Shaping a nanobody against a Clostridium prohead protease

How does a protein grip a surface where greasy side chains, charged groups and exposed backbone lie side by side? Burying hydrocarbon is favorable, but a polar group stripped of water needs a new partner. That is the problem posed by this site on a Clostridium prohead protease, which spans helices, strands and loops. Every structure and binding effect here is predicted, and none is measured.

The target, possibly one domain of the protein: MNIKTILAKDLGDKRIIDIVGQHIYFLHKDEEEKCDTYIEYEVISNKDSDFAGNKVIANTSTIQVDIFSKKSYIVLEETIKEVLKEKDYYYFDGADLYEKNTGLFHCAMRFKKQIFIKKG

The starting nanobody, and our current lead: QVQLVESGGGLVQPGGSLRLSCAASGFTLSDYVASWVRQAPGEGFEWVSSILPSGTTIDGDSAKGRFTTSRDDAKNTLYLQMSNLQPEDTGVYYCATSPFFTGIKGFESWGQGTQVTVSS

Here is the predicted structure of the unmutated complex.
Amino acid sequence: MNIKTILAKDLGDKRIIDIVGQHIYFLHKDEEEKCDTYIEYEVISNKDSDFAGNKVIANTSTIQVDIFSKKSYIVLEETIKEVLKEKDYYYFDGADLYEKNTGLFHCAMRFKKQIFIKKG
Amino acid sequence: QVQLVESGGGLVQPGGSLRLSCAASGFTLSDYVASWVRQAPGEGFEWVSSILPSGTTIDGDSAKGRFTTSRDDAKNTLYLQMSNLQPEDTGVYYCATSPFFTGIKGFESWGQGTQVTVSS
């Protein structure tokens, strides 16, 4: 199962969609897509992480979820953290930034997700 | 082979209803962001609605209150129930899919489309 498919399912939680609607974008939002608040997300790394015998039994992905907003993102930030925690993501790093070129507030969040591969 | 096949279009009078179907083969539709996109004569593409792997639906402005998007996972089929159709709804309706959230330009698979014509 591809981590990008899992991410689309997990970020498509109704609680997140109720806040941002369609404004979730893998890697990059096109300029013609207009909105006050949006999410970009990406896979930073994807590594095999555990072994049993000579077989890989888990894969660990590091993902980044970014909020860009003209206004406060606190509710969205907490919602994303809660939703992803319920789905077994581990939040481990983040930053609050200001994007001078666009005038947007920026919340960067990093999570780890481990996917166990059933031994066959 | 990945395939999307739309059906259910036709000629309808203003105020009428149609149900569009999009049968998917070669992949599991519920793993993807699945969308209806339309193109009026001489116009660009307009996003109509999406259903997410989570089952959550997102409606565009043209769809709110009139169109309902759904997915039958057992039949691997996407549906668009359209009601109160008006002449401005005339166009070719496509289903399109992507494993991740994207704008229209990022959809990976497209059907051939089904014509909807609304006229007196």

Numbering runs sequentially along each chain, without an antibody scheme. CDR1, CDR2 and CDR3 are the binder's variable loops, and all mutations are in the binder.

Problem. What happens if we combine p.Ile58Arg in CDR2 with p.Pro99Glu and p.Phe101Ile in CDR3?

Solution. Predicted affinity is lower, so we keep the starting design. There, binder Ile58 rests against target Ile17, Gly21 and Gln22, binder Pro99 grazes a helix, and binder Phe101 nestles among target Ala8, Leu11, Gly12, Ile24 and Tyr41. The variant has no reliable placement. Burying new charges may be costly, but this step cannot separate the mutations.

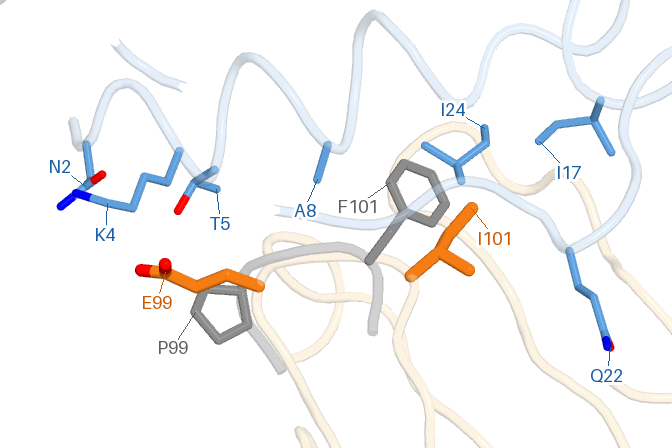
Mutations p.Phe101Ile and p.Pro99Glu overlaid on the earlier pose, with old side chains gray, new ones orange, and target residues including Thr5, Ala8 and Ile24 blue. These views use one predicted model apiece and draw its polar contacts as dashes; the text counts only contacts that most of the models share.

Problem. What about p.Pro53Phe in CDR2 together with p.Phe101Leu?

Solution. The pair is expected to help, and both enter the current lead. Where proline meets only target Lys9, binder Phe53 also covers Thr5 and Ala8 on that helix. Binder Leu101 keeps most of the old packing, plus its backbone hydrogen bonds to target Phe26 and Tyr41. Wider coverage may outweigh the loss of hydrogen bonds from binder Ser54 and Thr56 to target Gly12, though neither mutation earns sole credit.

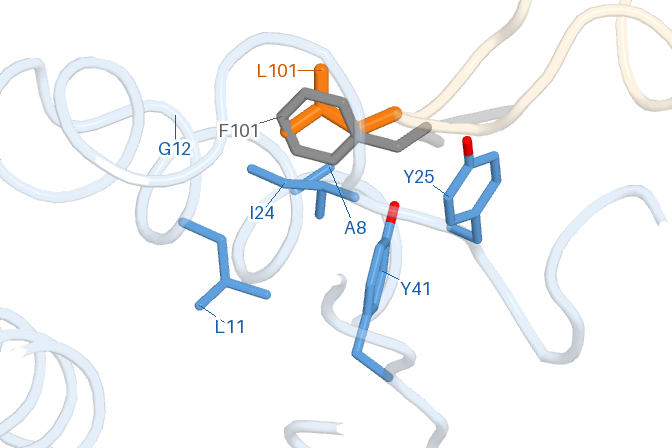
Mutation p.Phe101Leu among target Ala8, Leu11, Ile24 and Tyr41.

Problem. How does CDR3 respond to p.Gly103Ser?

Solution. The variant is predicted to bind far worse. Binder Gly103 only brushes target Tyr25 and Asp30, yet serine leaves no dependable pose. Perhaps the loop needs a backbone turn that glycine makes easily, or lacks room for a side chain.

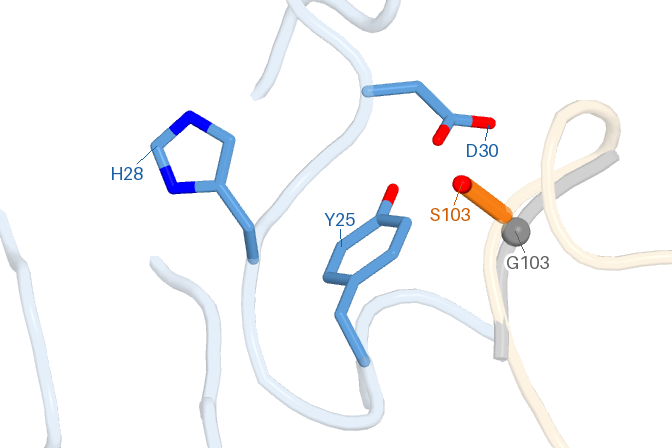
Mutation p.Gly103Ser overlaid near target Tyr25, His28 and Asp30.

Problem. What follows from p.Ile58Tyr with p.Thr102Leu in CDR3?

Solution. Predicted affinity is much lower, and the binder's position becomes uncertain. Tyrosine brings a large ring to isoleucine's packing site, while leucine lacks the hydroxyl that links binder Thr102 to the backbone of target Phe26. Either could be responsible.

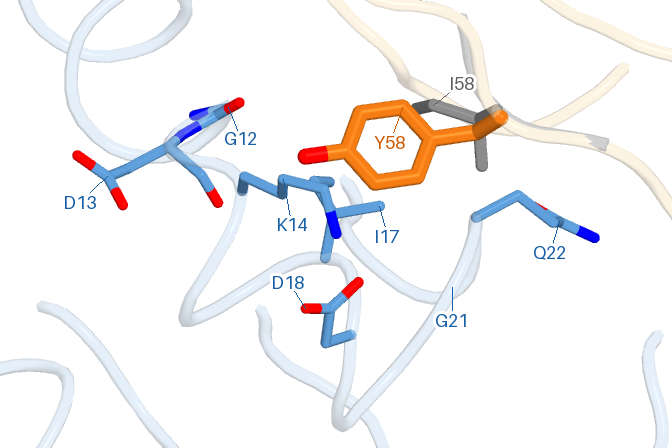
Mutation p.Ile58Tyr overlaid near target Ile17, Gly21 and Gln22.

Problem. And if position 58 alone changes, through p.Ile58Leu?

Solution. This is expected to hurt badly. The packing against target Ile17, Gly21 and Gln22 gives way to no clear arrangement. Leucine is about as greasy as isoleucine but branches farther from the backbone, so shape probably matters here.

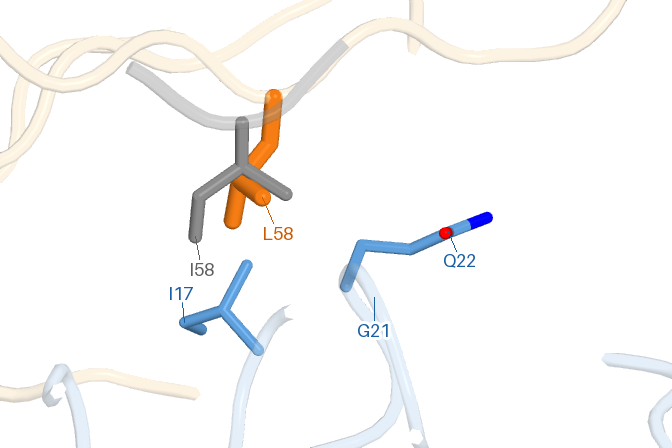
Mutation p.Ile58Leu beside target Ile17, Gly21 and Gln22.

Problem. Where do p.Phe53Pro, p.Leu101Phe and p.Thr102Ile take us?

Solution. By the model, binding is far less likely, with no trustworthy pose. Notice that this is the starting sequence except at position 102. Isoleucine branches like threonine but is larger and has no hydroxyl, suggesting that this position prefers something small and polar.

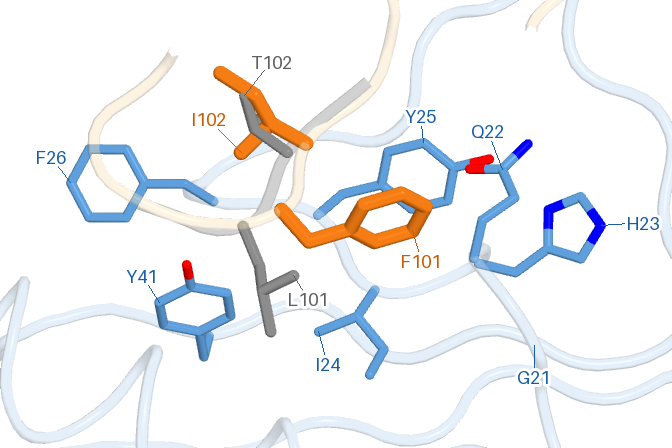
Mutations p.Leu101Phe and p.Thr102Ile overlaid near target Ile24, Phe26 and Tyr41.

Problem. What does p.Thr56Leu do in CDR2?

Solution. Predicted affinity is much higher, and the mutation joins the current lead. Binder Thr56 by now only skims target Gly12, whereas leucine lies against target Lys14 and Ile17. Lysine has a long hydrocarbon stem beneath its charge, so the gain plausibly comes from trading an underused hydroxyl for buried nonpolar surface.

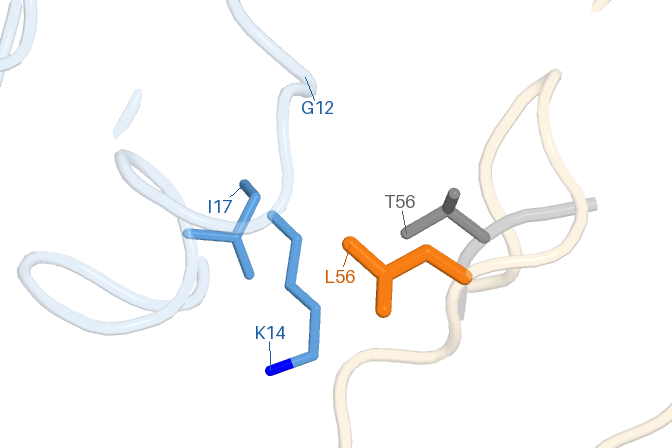
Mutation p.Thr56Leu beside target Gly12, Lys14 and Ile17.

Problem. How do p.Phe53Tyr and p.Leu101Phe fare together?

Solution. They are expected to hurt greatly, and no settled complex emerges. In the current lead, binder Phe53 covers target Ala8 and Lys9, where an added hydroxyl might fit poorly. The starting design accommodates Phe101, which casts suspicion on tyrosine without isolating it.

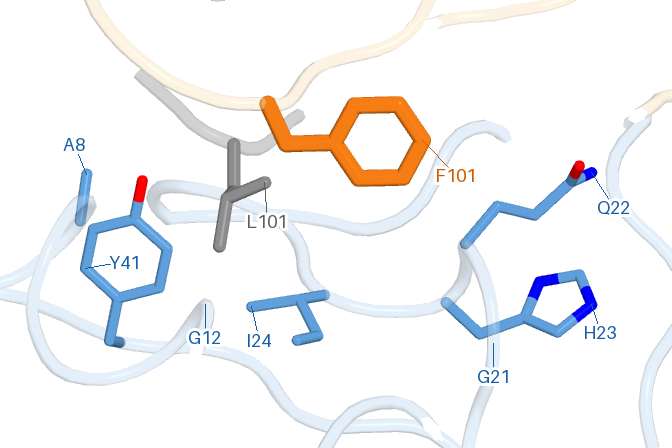
Mutation p.Leu101Phe near target Ala8, Ile24 and Tyr41.

Problem. What would you expect from p.Leu52Arg in CDR2?

Solution. The design is predicted to bind much worse and cannot be placed reliably. Binder Leu52 sits on target Gly12 and Ile17, a nonpolar patch that probably offers a buried charge little compensation.

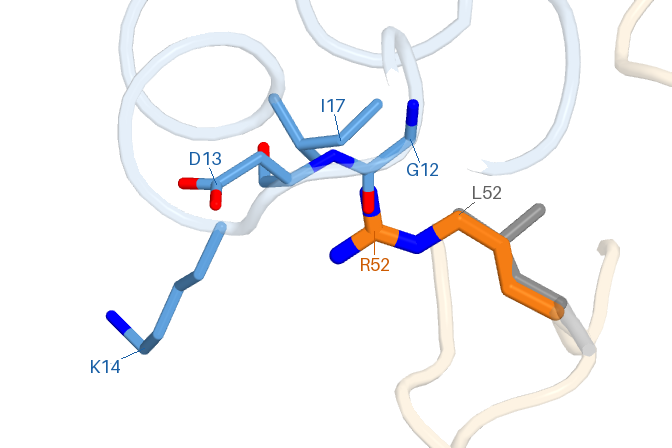
Mutation p.Leu52Arg overlaid near target Gly12, Lys14 and Ile17.

Problem. What does p.Thr102Leu do by itself?

Solution. Predicted affinity falls sharply. In the current lead, binder Thr102 pairs backbone to backbone with target Ile24 and offers its hydroxyl to the backbone of target Phe26. Leucine yields no convincing pose, perhaps because greasy bulk disturbs this close approach to a strand.

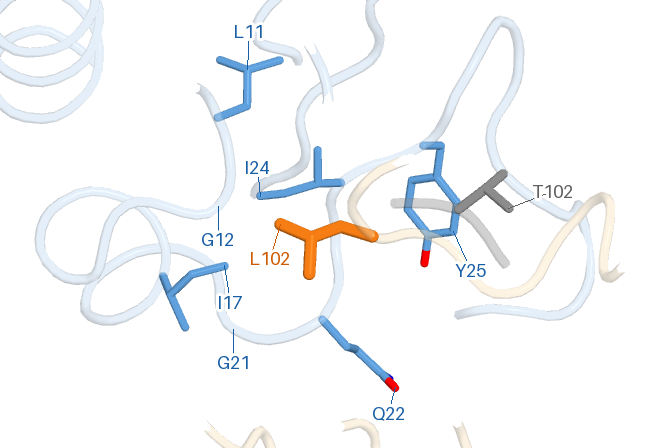
Mutation p.Thr102Leu overlaid near target Gln22, Ile24 and Tyr25.

Problem. How does moving a branch point, with p.Leu101Ile, play out?

Solution. Predicted affinity is about the same, and the current lead keeps leucine. Isoleucine retains packing with target Ile24 and the backbone hydrogen bond to target Tyr41. It gives up packing with target Leu11 and Tyr41 and the backbone pairing with target Phe26. The contacts do not explain why that costs so little.

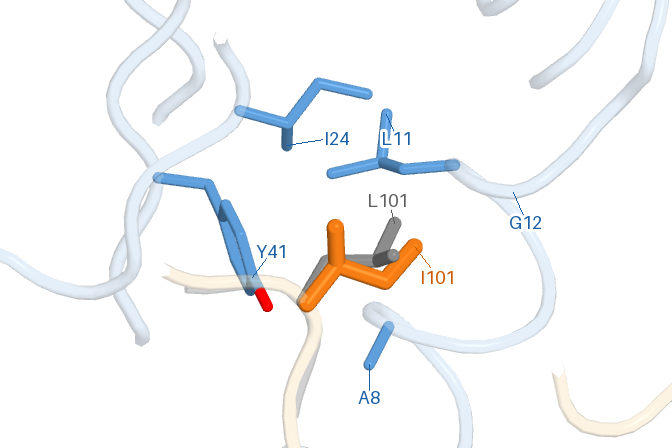
Mutation p.Leu101Ile among target Leu11, Ile24 and Tyr41.

Problem. What comes of p.Phe53Pro with p.Lys105Arg in CDR3?

Solution. The model makes binding far less likely, and the nanobody shifts to a different pose. Binder position 53 leaves target Ala8 and Lys9 and merely grazes target Asp88. Binder Lys105 contacts target Asp30 and forms a salt bridge with target Glu32, but arginine, despite its matching charge, finds no lasting partner. Either mutation could drive the shift.

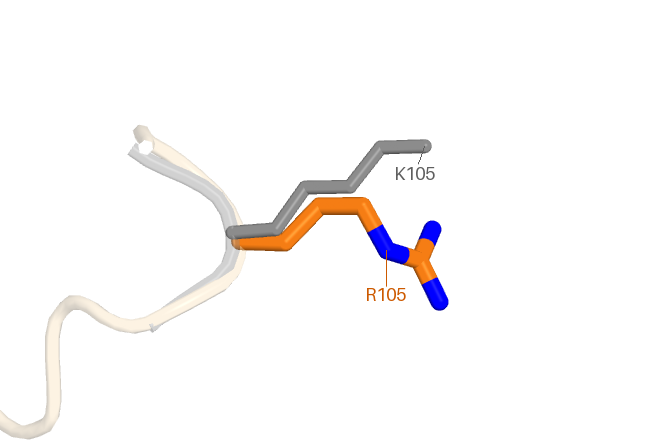
Mutation p.Lys105Arg with the binders overlaid and no target residue drawn.

Problem. What if CDR3 takes p.Leu101Tyr, p.Gly103His and p.Ile104His at once?

Solution. This step is expected to hurt severely and gives no credible placement. It puts a hydroxyl near target Leu11 and Ile24, replaces the sensitive glycine, and alters a residue whose backbone bonds to target Asp30. Losing glycine might suffice, judging from the serine result.

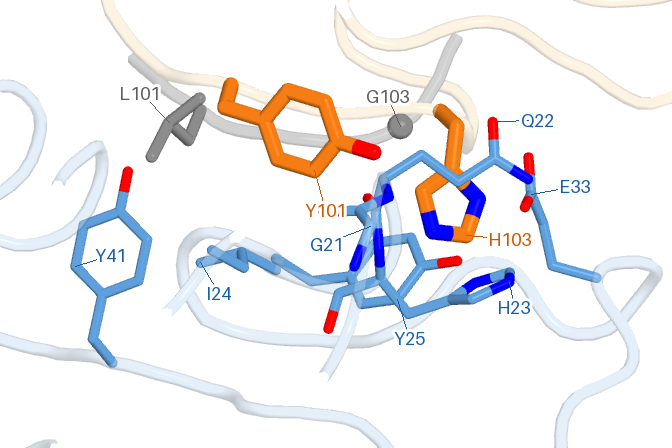
Mutations p.Leu101Tyr and p.Gly103His overlaid near target Ile24, Tyr25 and Tyr41.

Problem. How does an aromatic ring fare in p.Thr102Phe?

Solution. The variant is predicted to bind far worse. Binder Phe102 meets target Gln22 and Tyr25, and its backbone pairs with target Ile24 and Phe26. However, the hydroxyl is gone, binder Leu101 loses its own pairing with target Phe26, and binder Ile104 and Lys105 lose backbone bonds to target Asp30. Extra packing apparently cannot repay a rearranged loop.

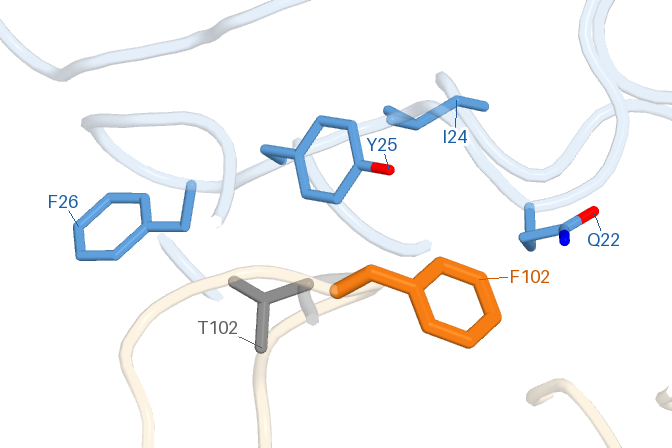
Mutation p.Thr102Phe beside target Gln22, Tyr25 and Phe26.

Problem. And a carboxylate there, with p.Thr102Asp?

Solution. Again, predicted affinity is much lower. Aspartate still bonds to the backbone of target Phe26, but the pairing with target Ile24 disappears. Binder Leu101 loses its bond to target Phe26 and its packing with target Tyr41, while binder Ile104 switches from target Asp30 to Glu33. Polarity alone seems insufficient to hold the loop in place.

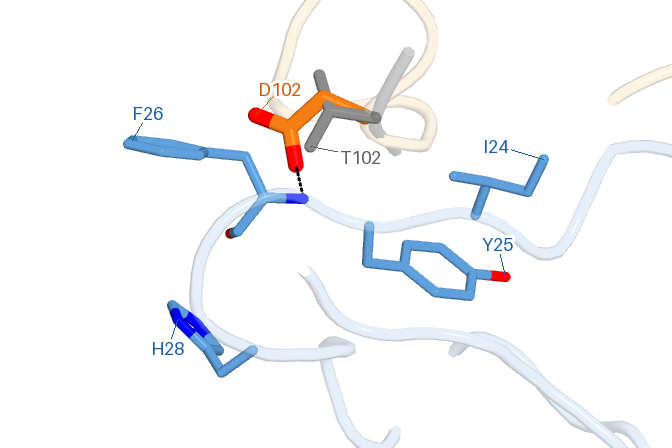
Mutation p.Thr102Asp beside target Ile24, Phe26 and His28.

Problem. What is the effect of p.Pro99Tyr?

Solution. Binding becomes much less likely, by the model, with no well-defined pose. Binder Pro99 has only glancing contact with target Thr5 and Ala8, so lost packing explains little. Its rigid ring may instead set the shape of CDR3.

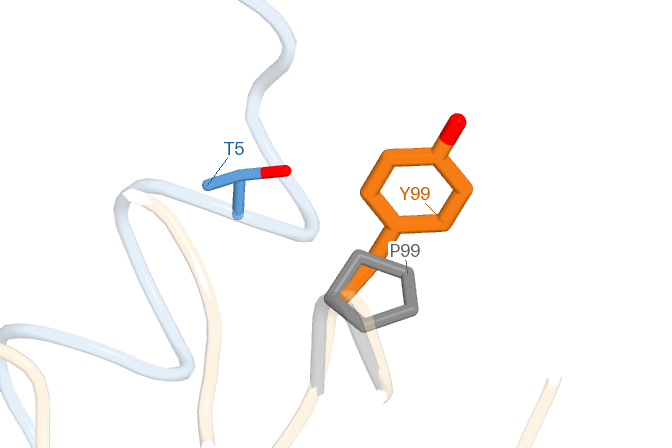
Mutation p.Pro99Tyr near target Thr5.

Problem. Farther along that loop, what about p.Ile104Tyr?

Solution. It is expected to hurt a great deal, leaving the complex unresolved. Binder Ile104 engages target Asp30 through its backbone, which tyrosine also has, so the contacts give no direct explanation. The side chain may support the loop internally.

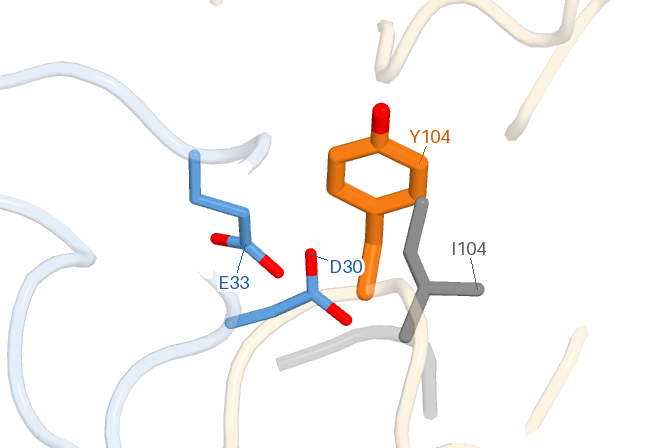
Mutation p.Ile104Tyr near target Asp30 and Glu33.

Problem. What happens when p.Phe100Gln exchanges a CDR3 ring for an amide?

Solution. The variant is predicted to bind better and becomes the current lead. Glutamine preserves the packing with target Lys4 and Phe26, reaches target Tyr41, and hydrogen bonds to both that tyrosine and the lysine's backbone. Satisfying these polar groups probably explains the gain, even though binder Thr102 loses its bond to target Phe26.

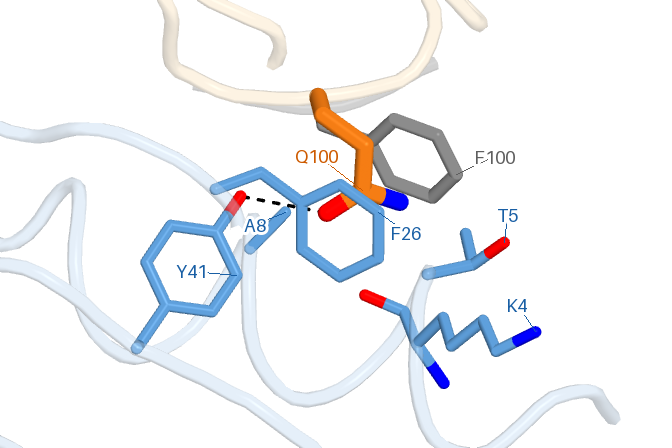
Mutation p.Phe100Gln among target Lys4, Phe26 and Tyr41.

Problem. How do p.Tyr32Phe and p.Val33Ile in CDR1 combine with p.Leu101Phe?

Solution. Predicted affinity is higher, and all three are carried forward. Binder Phe101 trades contact with target Leu11 for Gly12 and Ile17 while keeping its backbone bonds. Binder Ile104 gains a backbone bond to target Glu33, and binder Thr102 loses its pairing with target Ile24. Neither CDR1 position touches the target steadily, before or after, but they may act indirectly, so the credit stays with the group.

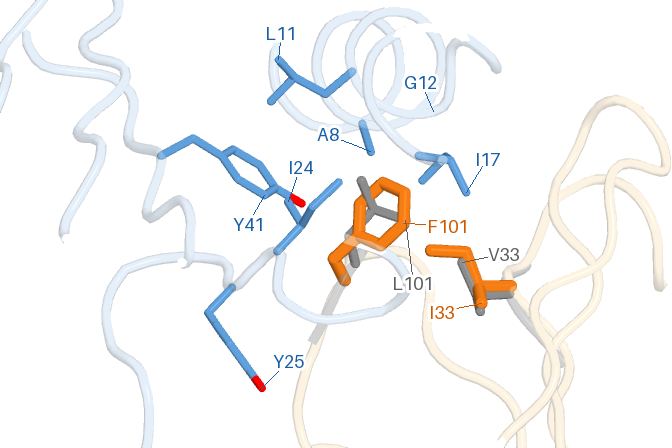
Mutations p.Leu101Phe and p.Val33Ile with target Gly12, Ile17, Ile24 and Tyr41.

The best design overall carries p.Tyr32Phe, p.Val33Ile, p.Pro53Phe, p.Thr56Leu and p.Phe100Gln, with position 101 back to phenylalanine. It is predicted to bind far better than the start, through a confidently modelled interface.

Its sequence: QVQLVESGGGLVQPGGSLRLSCAASGFTLSDFIASWVRQAPGEGFEWVSSILFSGLTIDGDSAKGRFTTSRDDAKNTLYLQMSNLQPEDTGVYYCATSPQFTGIKGFESWGQGTQVTVSS

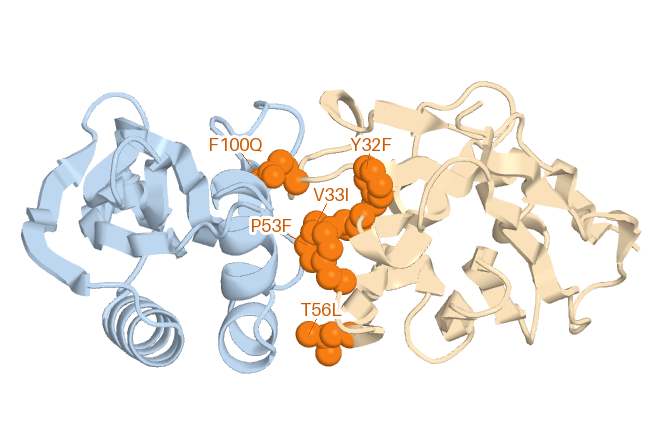
The whole final complex, with the target pale blue, the binder pale orange, and side chains that differ from the start as orange spheres.

So what does this target want? Along its helices, the predictions favor nonpolar CDR2 side chains: binder Leu52, Leu56 and Ile58 around target Ile17, and binder Phe53 over target Ala8 and Lys9. Framework Trp47 adds contact with target Gln22. In CDR3, they favor a hydrophobic residue at 101 against target Ile24, where phenylalanine, leucine and isoleucine each serve in some setting, and a hydrogen-bonding glutamine at 100. Binder Lys105 supplies the salt bridge to target Glu32.

The predictions also favor leaving binder Pro99, Thr102, Gly103 and Ile104 alone, probably because they shape the loop. Thr102 ends without steady target contacts, yet every replacement tried is expected to hurt. Avoid arginine at binder position 52, altered branching at 58, and bulk or charge at 102, and be wary of new packing that comes at the expense of the loop's backbone fit.